# Redesigning a minibinder against a Maricaulis STAS/SEC14 protein

The target was a STAS/SEC14 domain-containing protein from Maricaulis.

Target sequence: MTMQANYKFEPGHRLCVYRISGAVTAKGLLNLFRSARDDQAWSDEYRFLTILENASLARMDTGAINDLMLGMQDEALGPRKRPQAAIVCNDLLSRGLLAFWVAASASQLGTQEKVFDTEEDARDWLAAAETAIPLPAR

Starting binder: NSLLFNFIKEQVKAKIEKYPEFKEILEEFLKYVEKRNKGETSPLIELAKLFKKLSFEEQNKAYDILLEIYKDAEKFEEKLKNN

Folding the sequences together gives this model.
């Protein structure tokens, strides 16, 4: 089972949407994120929406997670101007592992990651985050 | 299904016995699994909060324990498909 993945830009929503299936690897994820960042249509305004469909996280041990983390930092492959990243994952066990990623990414990458059962809920959260109330000038 | 759920429960209980220092996070994971088995929506916020309390080394160890359960559950699920 190999990782299969694609990305698509939604400029009107300021999103880069990733769809991932198969055996997830750090190398595969970095290649995916790099391909999107190098695309002529890329914008630093895009936040991430990642949709896992029949994906296995069995190969994502702590070494792979460290490789992913370092690669994303070194090449600035995460969300640039807006920290929100939503992950859609309906698989019981995968969501448990993603709790670790939520904690680690907040600490090491500064991202605000949340995991959702459905694409609709993830998109609702991203839309709400887009309309933050301005702070008073001081 | 109930067979996979029961397998996961027993794996979590065994890990709690083996790693009592991770009992709190493993029990929260078990609560999450139980809610999902009942068809309830359960946010992962409490599990993520518990990870944030741990040192980097402790986070890595706790993750490795969960990943062992994950891998064993994948193998168990594969056996169910082949029967």
């Amino acid at each position: 089972m190999t990782m299969q993945a694609n990305y698509k830009f939604e400029p009107g929503h300021r999103l880069c949407v990733y769809r991932i299936s198969g055996a997830v690897t750090a190398k595969g994820l970095l290649n995916l994120f790099r391909s999107a960042r190098d695309d002529q249509a890329w914008s630093d305004e895009y936040r991430f929406l990642t949709i896992l469909e029949n994906a296995s996280l069995a190969r994502m041990d702590t070494g792979a997670i460290n490789d992913l983390m370092l690669g994303m930092q070194d090449e600035a492959l995460g969300p640039r101007k807006r920290p929100q990243a939503a992950i859609v994952c309906n698989d019981l066990l995968s969501r448990g592992l993603l709790a670790f990623w939520v904690a680690a990414s907040a600490s090491q990458l500064g991202t605000q990651e949340k995991v959702f059962d459905t694409e609709e809920d993830a998109r609702d959260w991203l839309a709400a985050a887009e309309t933050a109330i301005p702070l008073p000038a001081r | 299904n109930s067979l996979l759920f029961n397998f996961i429960k027993e794996q979590v209980k065994a890990k709690i016995e083996k790693y009592p220092e991770f009992k709190e996070i493993l029990e929260e994971f078990l609560k999450y699994v139980e809610k999902r088995n009942k068809g309830e929506t359960s946010p992962l916020i409490e599990l993520a909060k518990l990870f944030k309390k741990l040192s980097f080394e402790e986070q890595n160890k706790a993750y490795d324990i969960l990943l062992e359960i994950y891998k064993d559950a994948e193998k168990f699920e594969e056996k169910l498909k082949n029967n």

Every structure and outcome described here came from computation, and none was measured.

## 1. Asparagine 60 to aspartate

Changing the binder's asparagine 60 to aspartate was predicted to be neutral. Either side chain rested against the target's Thr62 from helix 4, so the added charge seemed to matter little. The starting binder remained the template, the best design so far and the basis for the next variant.

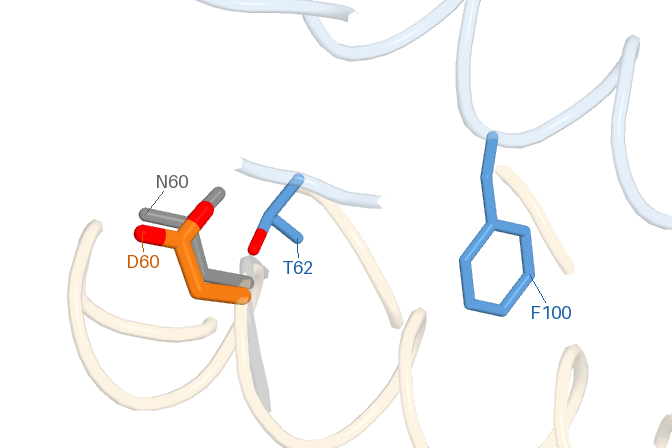
Asparagine 60 to aspartate, with the old side chain in gray, the new one in orange, and target residues Thr62 and Phe100 in blue. Dashes in these pictures mark polar contacts in a single prediction; the text goes by what most predictions agree on, which may be fewer bonds.

## 2. Positions 44, 48, 63 and 74

Together, leucine 44 to alanine, alanine 48 to serine, tyrosine 63 to methionine and glutamate 74 to tyrosine were computed to be highly unfavorable. In the template, Leu44 touched the target's Arg95 and Val115, Ala48 met its Val102, and Tyr63 and Glu74 hydrogen-bonded to its Met60 backbone and Ser56, respectively. The variant could not be placed reliably on the target, and no single substitution could be blamed.

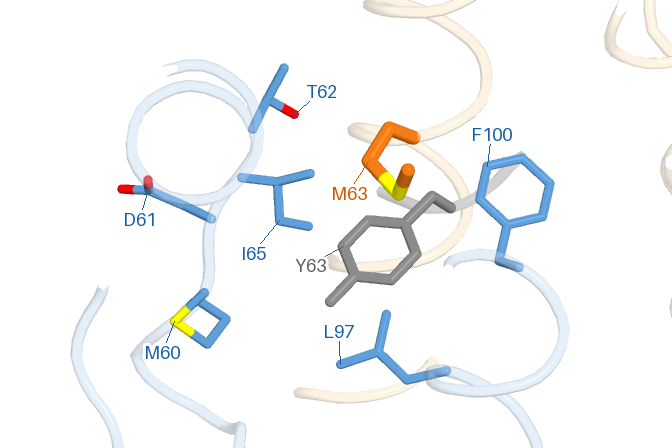
Tyrosine 63 to methionine, with target residues Met60, Ile65, Leu97 and Phe100.

## 3. Leucine 67 to valine

With leucine 67 to valine, the modelled interaction got much weaker. Leu67, in helix 4, had lain against the target's Ala58, Asp61 and Leu97, whereas valine reached only Asp61. The shorter side chain probably left a hydrophobic gap, which new hydrogen bonds to target Thr62 elsewhere did not offset.

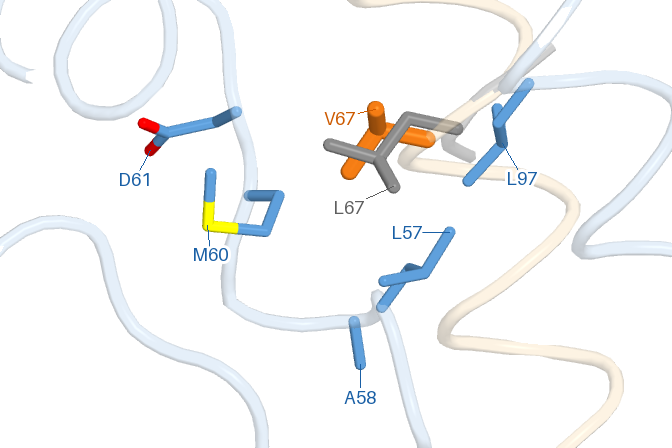
Leucine 67 to valine, beside the target's Ala58, Asp61 and Leu97.

## 4. Tyrosine 70 to phenylalanine

Tyrosine 70 to phenylalanine was predicted to be strongly deleterious. Without its hydroxyl, this helix 4 residue lost hydrogen bonds to the target's Leu57 backbone and Ser94. The ring still touched target Leu93 and Leu97 but no longer Leu57, Ala58 or Ser94, suggesting that the hydroxyl served as a polar anchor.

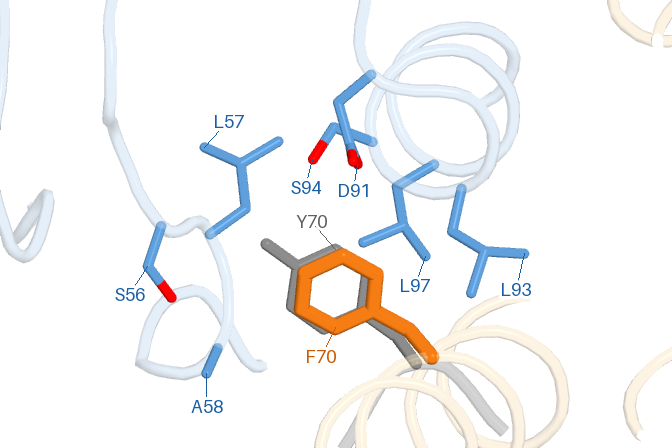
Tyrosine 70 to phenylalanine, among target residues Leu57, Leu93, Ser94 and Leu97.

## 5. Arginine 36 to isoleucine

The variant carrying arginine 36 to isoleucine was less likely to bind, by the model. From helix 2, Arg36 had formed a salt bridge with the target's Asp117 and a hydrogen bond to its Asn90 backbone. Isoleucine kept only the contact with target Leu92. Losing the polar links apparently outweighed any relief from removing a positive charge near target Arg95.

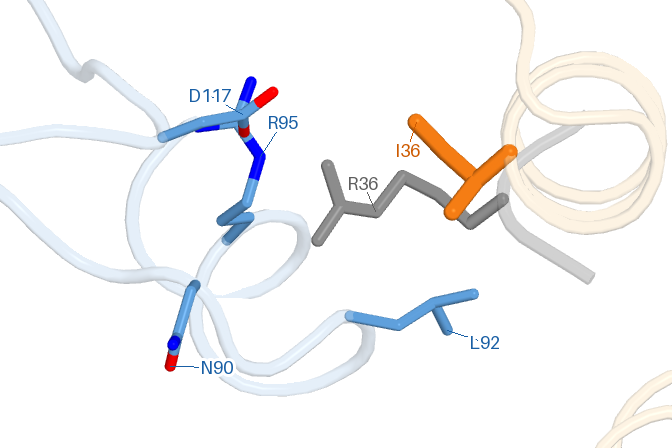
Arginine 36 to isoleucine, with the target's Asn90, Leu92, Arg95 and Asp117.

## 6. Phenylalanine 56 to tyrosine

Phenylalanine 56 to tyrosine left the modelled interaction about the same. Either ring, on helix 4, only grazed the target's Asn66 and Gln108, so the hydroxyl presumably had little to engage.

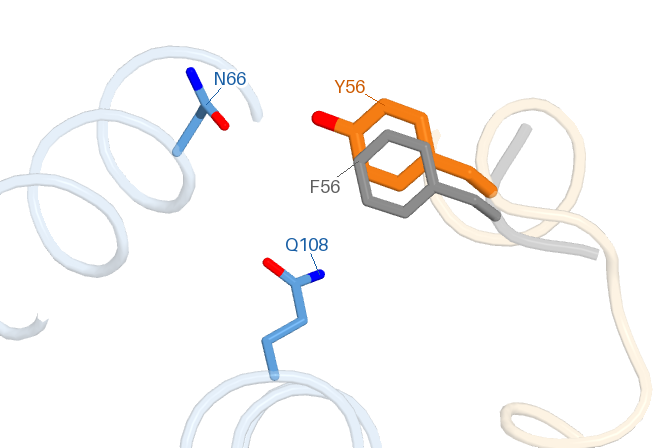
Phenylalanine 56 to tyrosine, near target residues Asn66 and Gln108.

## 7. Positions 33, 36, 56 and 71

Combining valine 33 to tyrosine, arginine 36 to lysine, phenylalanine 56 to leucine and lysine 71 to methionine was computed to be neutral. Tyr33 reached the target's Leu93 as well as Leu92, while binder Tyr32 lost its hold on that Leu92. Leu56 stayed peripheral, and Met71 still met target Ala58.

Lys36 gave up the hydrogen bond to target Asn90 but preserved the salt bridge with Asp117. Set beside variant 5, this suggested that positive charge was the useful feature, although the accompanying substitutions could have masked a cost.

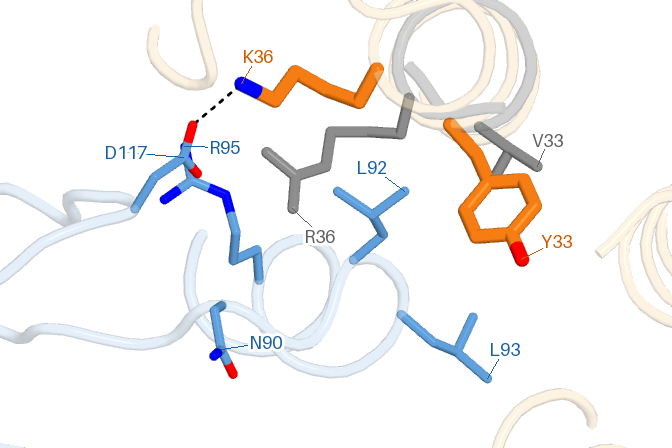
Arginine 36 to lysine and valine 33 to tyrosine, with target residues Asn90, Leu92, Leu93 and Asp117.

## 8. Glutamate 74 to leucine

Predicted binding hardly changed with glutamate 74 to leucine. This helix 4 position lost its hydrogen bond to the target's Ser56, and binder Tyr70 lost its bond to target Ser94. Both therefore looked dispensable, which pointed to the target's Leu57 backbone as the more important partner of Tyr70.

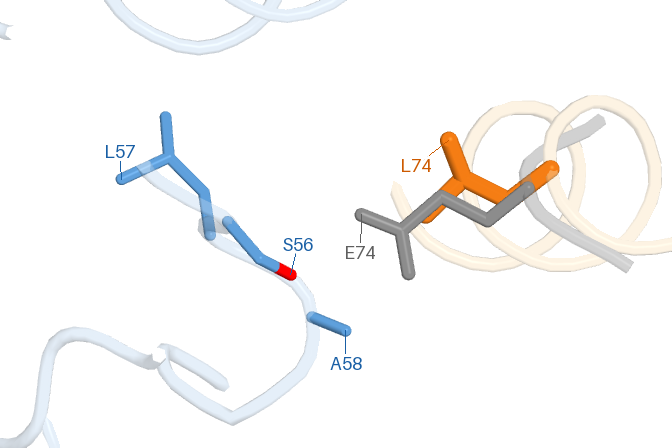
Glutamate 74 to leucine, near the target's Ser56, Leu57 and Ala58.

## 9. Tyrosine 63 to phenylalanine

Tyrosine 63 to phenylalanine made the design far less likely to bind, by the model. The ring, on helix 4, kept its contacts with the target's Asp61, Thr62, Ile65, Leu97 and Phe100, and only the hydrogen bond to the Met60 backbone disappeared. Covering a backbone polar group without giving it a partner is costly, which may explain the large effect.

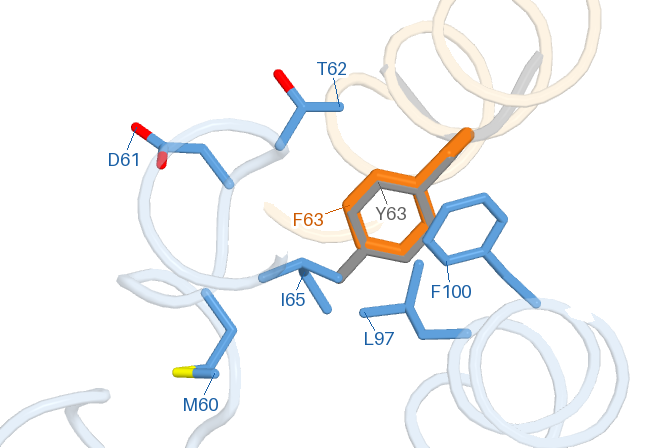
Tyrosine 63 to phenylalanine, among target residues Met60, Ile65, Leu97 and Phe100.

## 10. Phenylalanine 29 to tyrosine

Phenylalanine 29 to tyrosine was predicted to be beneficial, and this variant became the template. In helix 2, Phe29 had touched the target's Leu93 and Gly96, while tyrosine touched only Gly96 and made no hydrogen bond to the target.

Elsewhere, the backbone of binder Ser42 gained a hydrogen bond to target Arg95, and binder Leu4 and Leu44 picked up target Leu92 and Leu98, respectively. Binder Ile8 and Tyr32 let go of target Leu93 and Leu92. The gain may have come from this resettling, since the new ring's own contacts did not explain it.

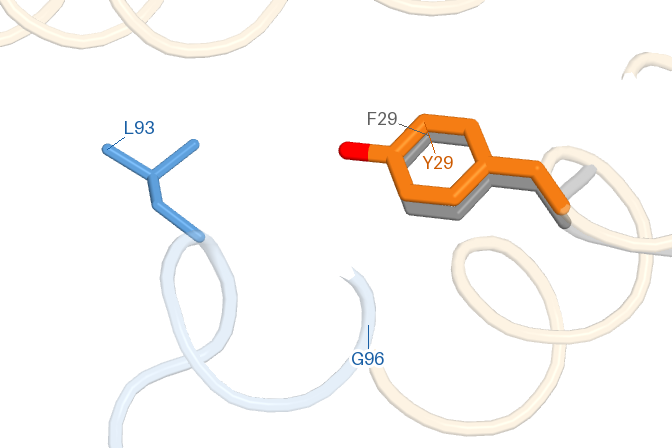
Phenylalanine 29 to tyrosine, beside the target's Leu93 and Gly96.

## 11. Tyrosine 32 to leucine

With tyrosine 32 to leucine, the modelled interaction got stronger, and the substitution was carried forward. In the template, Tyr32 of helix 2 lay against the target's Arg95 and Gly96 and hydrogen-bonded to Arg95. Leucine only brushed them. Binder Arg36 also lost a hydrogen bond to target Asn90, but its charge no longer sat close to that of Arg95, so reduced repulsion was one possible reason.

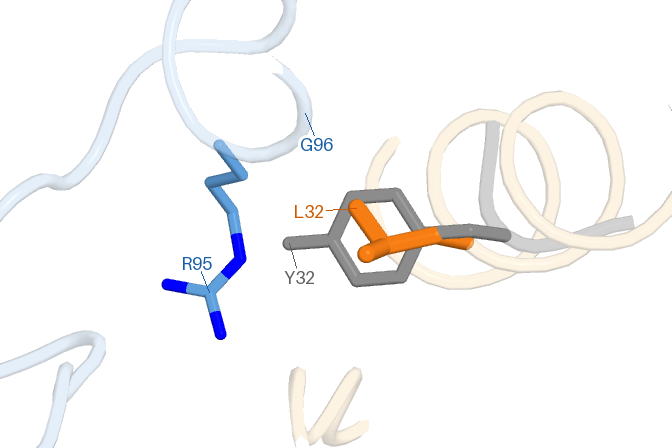
Tyrosine 32 to leucine, with target residues Arg95 and Gly96.

## 12. Positions 44, 45, 48 and 59

The set of leucine 44 to serine, isoleucine 45 to glutamate, alanine 48 to valine and glutamine 59 to arginine was computed to be favorable, and all four entered the template. In the loop, Ser44 largely gave up leucine's contacts with the target's Arg95, Leu98, Ala99 and Val115, while binder Ser42 gained hydrogen bonds to target Asp117.

In helix 3, Glu45 formed a salt bridge with target Lys114, where isoleucine had no lasting contact. Val48 settled against target Ala99, Val102 and Ala103, which alanine had scarcely reached, and Arg59 of helix 4 closed on target Phe100. Charge pairing and fuller packing were both plausible contributors, but no substitution was tested alone.

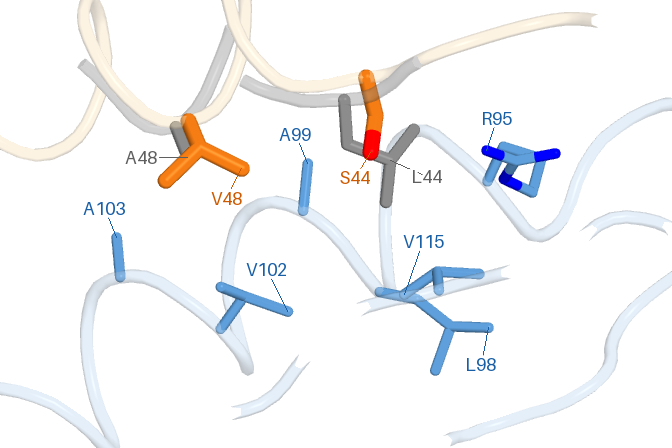
Leucine 44 to serine and alanine 48 to valine, with the target's Arg95, Ala99, Val102, Ala103 and Val115.

## 13. Lysine 71 to arginine

Lysine 71 to arginine was predicted to be neutral and was not kept. This helix 4 residue still lay against the target's Ala58 and added a hydrogen bond to its backbone, perhaps one worth little more than a bond to water.

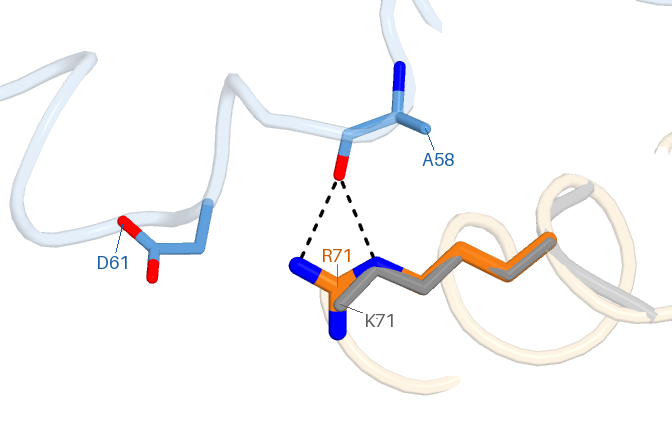
Lysine 71 to arginine, near target residues Ala58 and Asp61.

## 14. Positions 40, 45, 47 and 70

Glutamate 40 to isoleucine, glutamate 45 to glutamine, leucine 47 to lysine and tyrosine 70 to glutamate together made the modelled interaction far weaker. No dependable bound arrangement emerged. Glu40 had been marginal, but Glu45 had paired with target Lys114, Leu47 had covered target Gly96 and Ala99, and Tyr70 had nestled among target leucines. Putting charges at those last two nonpolar sites was a likely, though unisolated, cause.

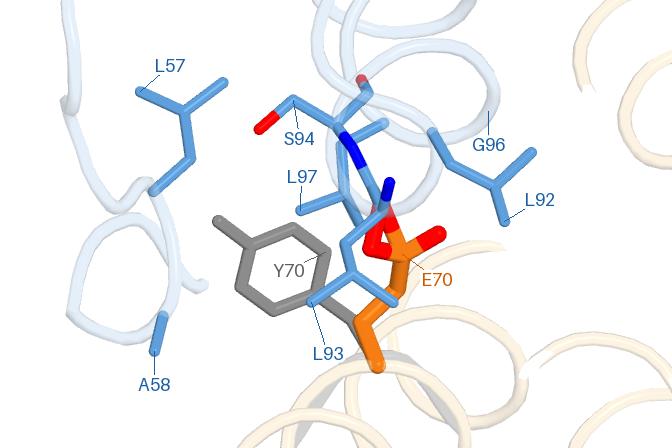
Tyrosine 70 to glutamate, with the target's Leu57, Leu93, Ser94 and Leu97.

## 15. Lysine 13 to glutamate

After lysine 13 to glutamate, the design was about as likely to bind, by the model. Neither residue made lasting contact with the target from helix 1, which probably explained why reversing the charge was tolerated.

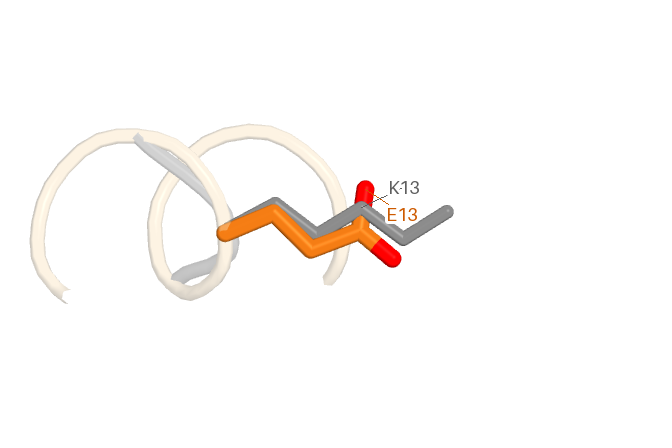
Lysine 13 to glutamate, with no target residue near enough to show.

## 16. Asparagine 37 to phenylalanine

Asparagine 37 to phenylalanine was computed to make little difference. Despite its size, the ring only skimmed the target's Leu92 from helix 2, as asparagine had.

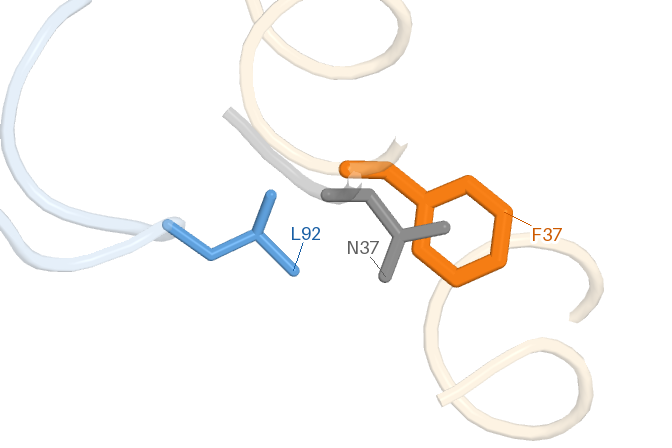
Asparagine 37 to phenylalanine, near the target's Leu92.

## 17. Positions 33, 56, 60 and 70

A variant with valine 33 to leucine, phenylalanine 56 to tyrosine, asparagine 60 to aspartate and tyrosine 70 to phenylalanine was predicted to be deleterious. Contacts at the first three positions changed little. Phe70 kept its packing this time but again lacked the hydrogen bond to the target's Leu57 backbone, and the backbone of binder Ser42 lost its bond to target Asp117. Given variants 1, 4 and 6, the missing Tyr70 hydroxyl was the likeliest cause.

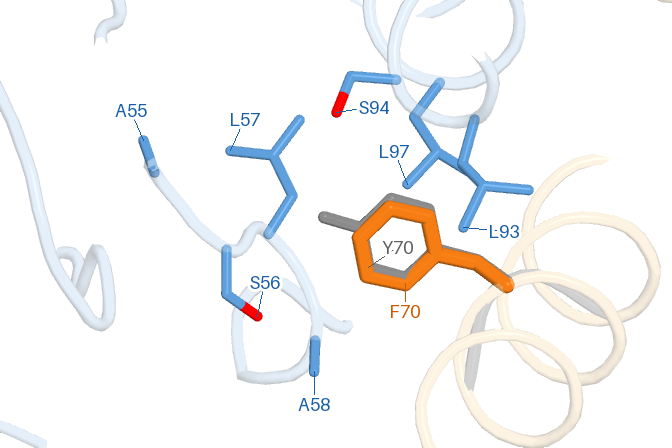
Tyrosine 70 to phenylalanine, with target residues Leu57, Ala58, Leu93, Ser94 and Leu97.

## 18. Threonine 41 to lysine

The modelled interaction held steady with threonine 41 to lysine. Thr41 had made only glancing contact with the target's Asp117, while lysine formed a salt bridge with its Asp121. Such a pair on a loop may barely repay the cost of shedding water and restraining a flexible side chain.

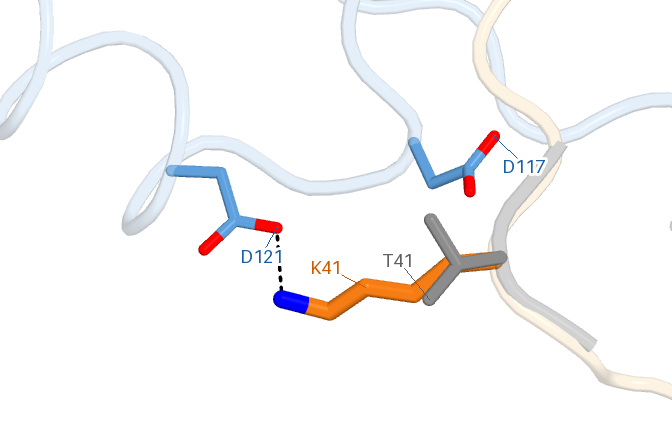
Threonine 41 to lysine, with the target's Asp117 and Asp121.

## 19. Proline 43 to alanine

Proline 43 to alanine was predicted to be neutral. Both residues sat at the fringe of the target's Arg95, and the loop did not appear to need proline's rigidity.

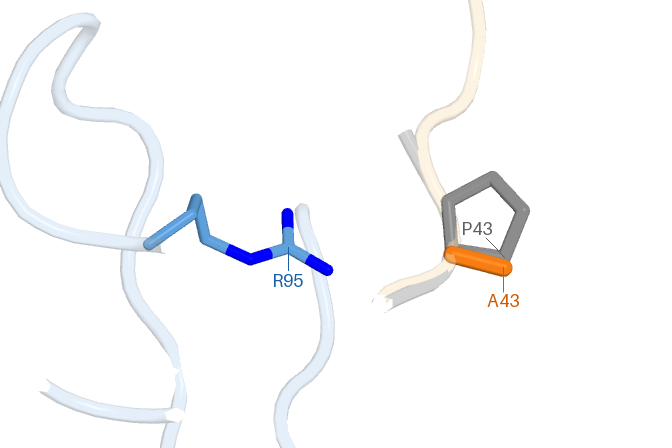
Proline 43 to alanine, near target residue Arg95.

## The final design and what the target wants

The best design was variant 12, which was far more likely to bind than the starting binder, by the model. It carried Tyr29 and Leu32 from variants 10 and 11, along with Ser44, Glu45, Val48 and Arg59.

Final binder: NSLLFNFIKEQVKAKIEKYPEFKEILEEYLKLVEKRNKGETSPSEELVKLFKKLSFEERNKAYDILLEIYKDAEKFEEKLKNN

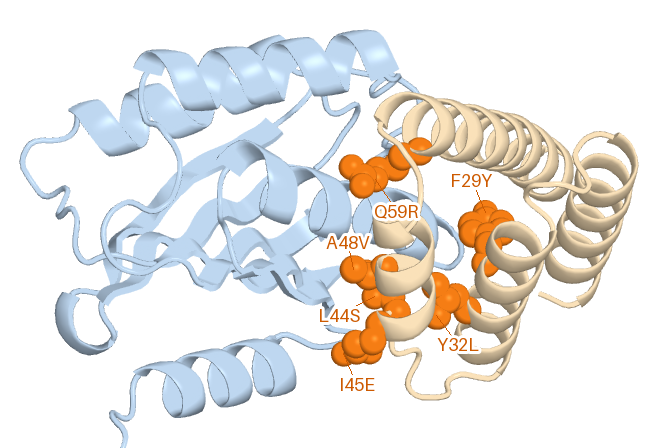
The final complex, with the target in pale blue, the binder in pale orange, and side chains that differ from the start as orange spheres.

The predictions most clearly favored three residues of binder helix 4. Tyr63 and Tyr70 each laid a ring on hydrophobic surface and offered a hydroxyl to the target's backbone, at Met60 and Leu57, respectively. Between them, Leu67 had the length to reach target Ala58 and Leu97.

They also favored a positive residue at binder position 36, facing target Asp117, and tyrosine at 29 with leucine at 32, whose benefits seemed indirect. Ser44, Glu45, Val48 and Arg59 were favored as a group, which placed an acid opposite target Lys114 and more packing along the target helix from Ala99 to Ala103.

By these predictions, a design should avoid removing the hydroxyl at 63 or 70, shortening Leu67, making position 36 nonpolar, and probably putting charges at 47 or 70. Peripheral positions such as 37, 41, 43, 56, 60, 71 and 74 tolerated substitutions, but adding a polar contact at 41 or 71 brought no predicted gain.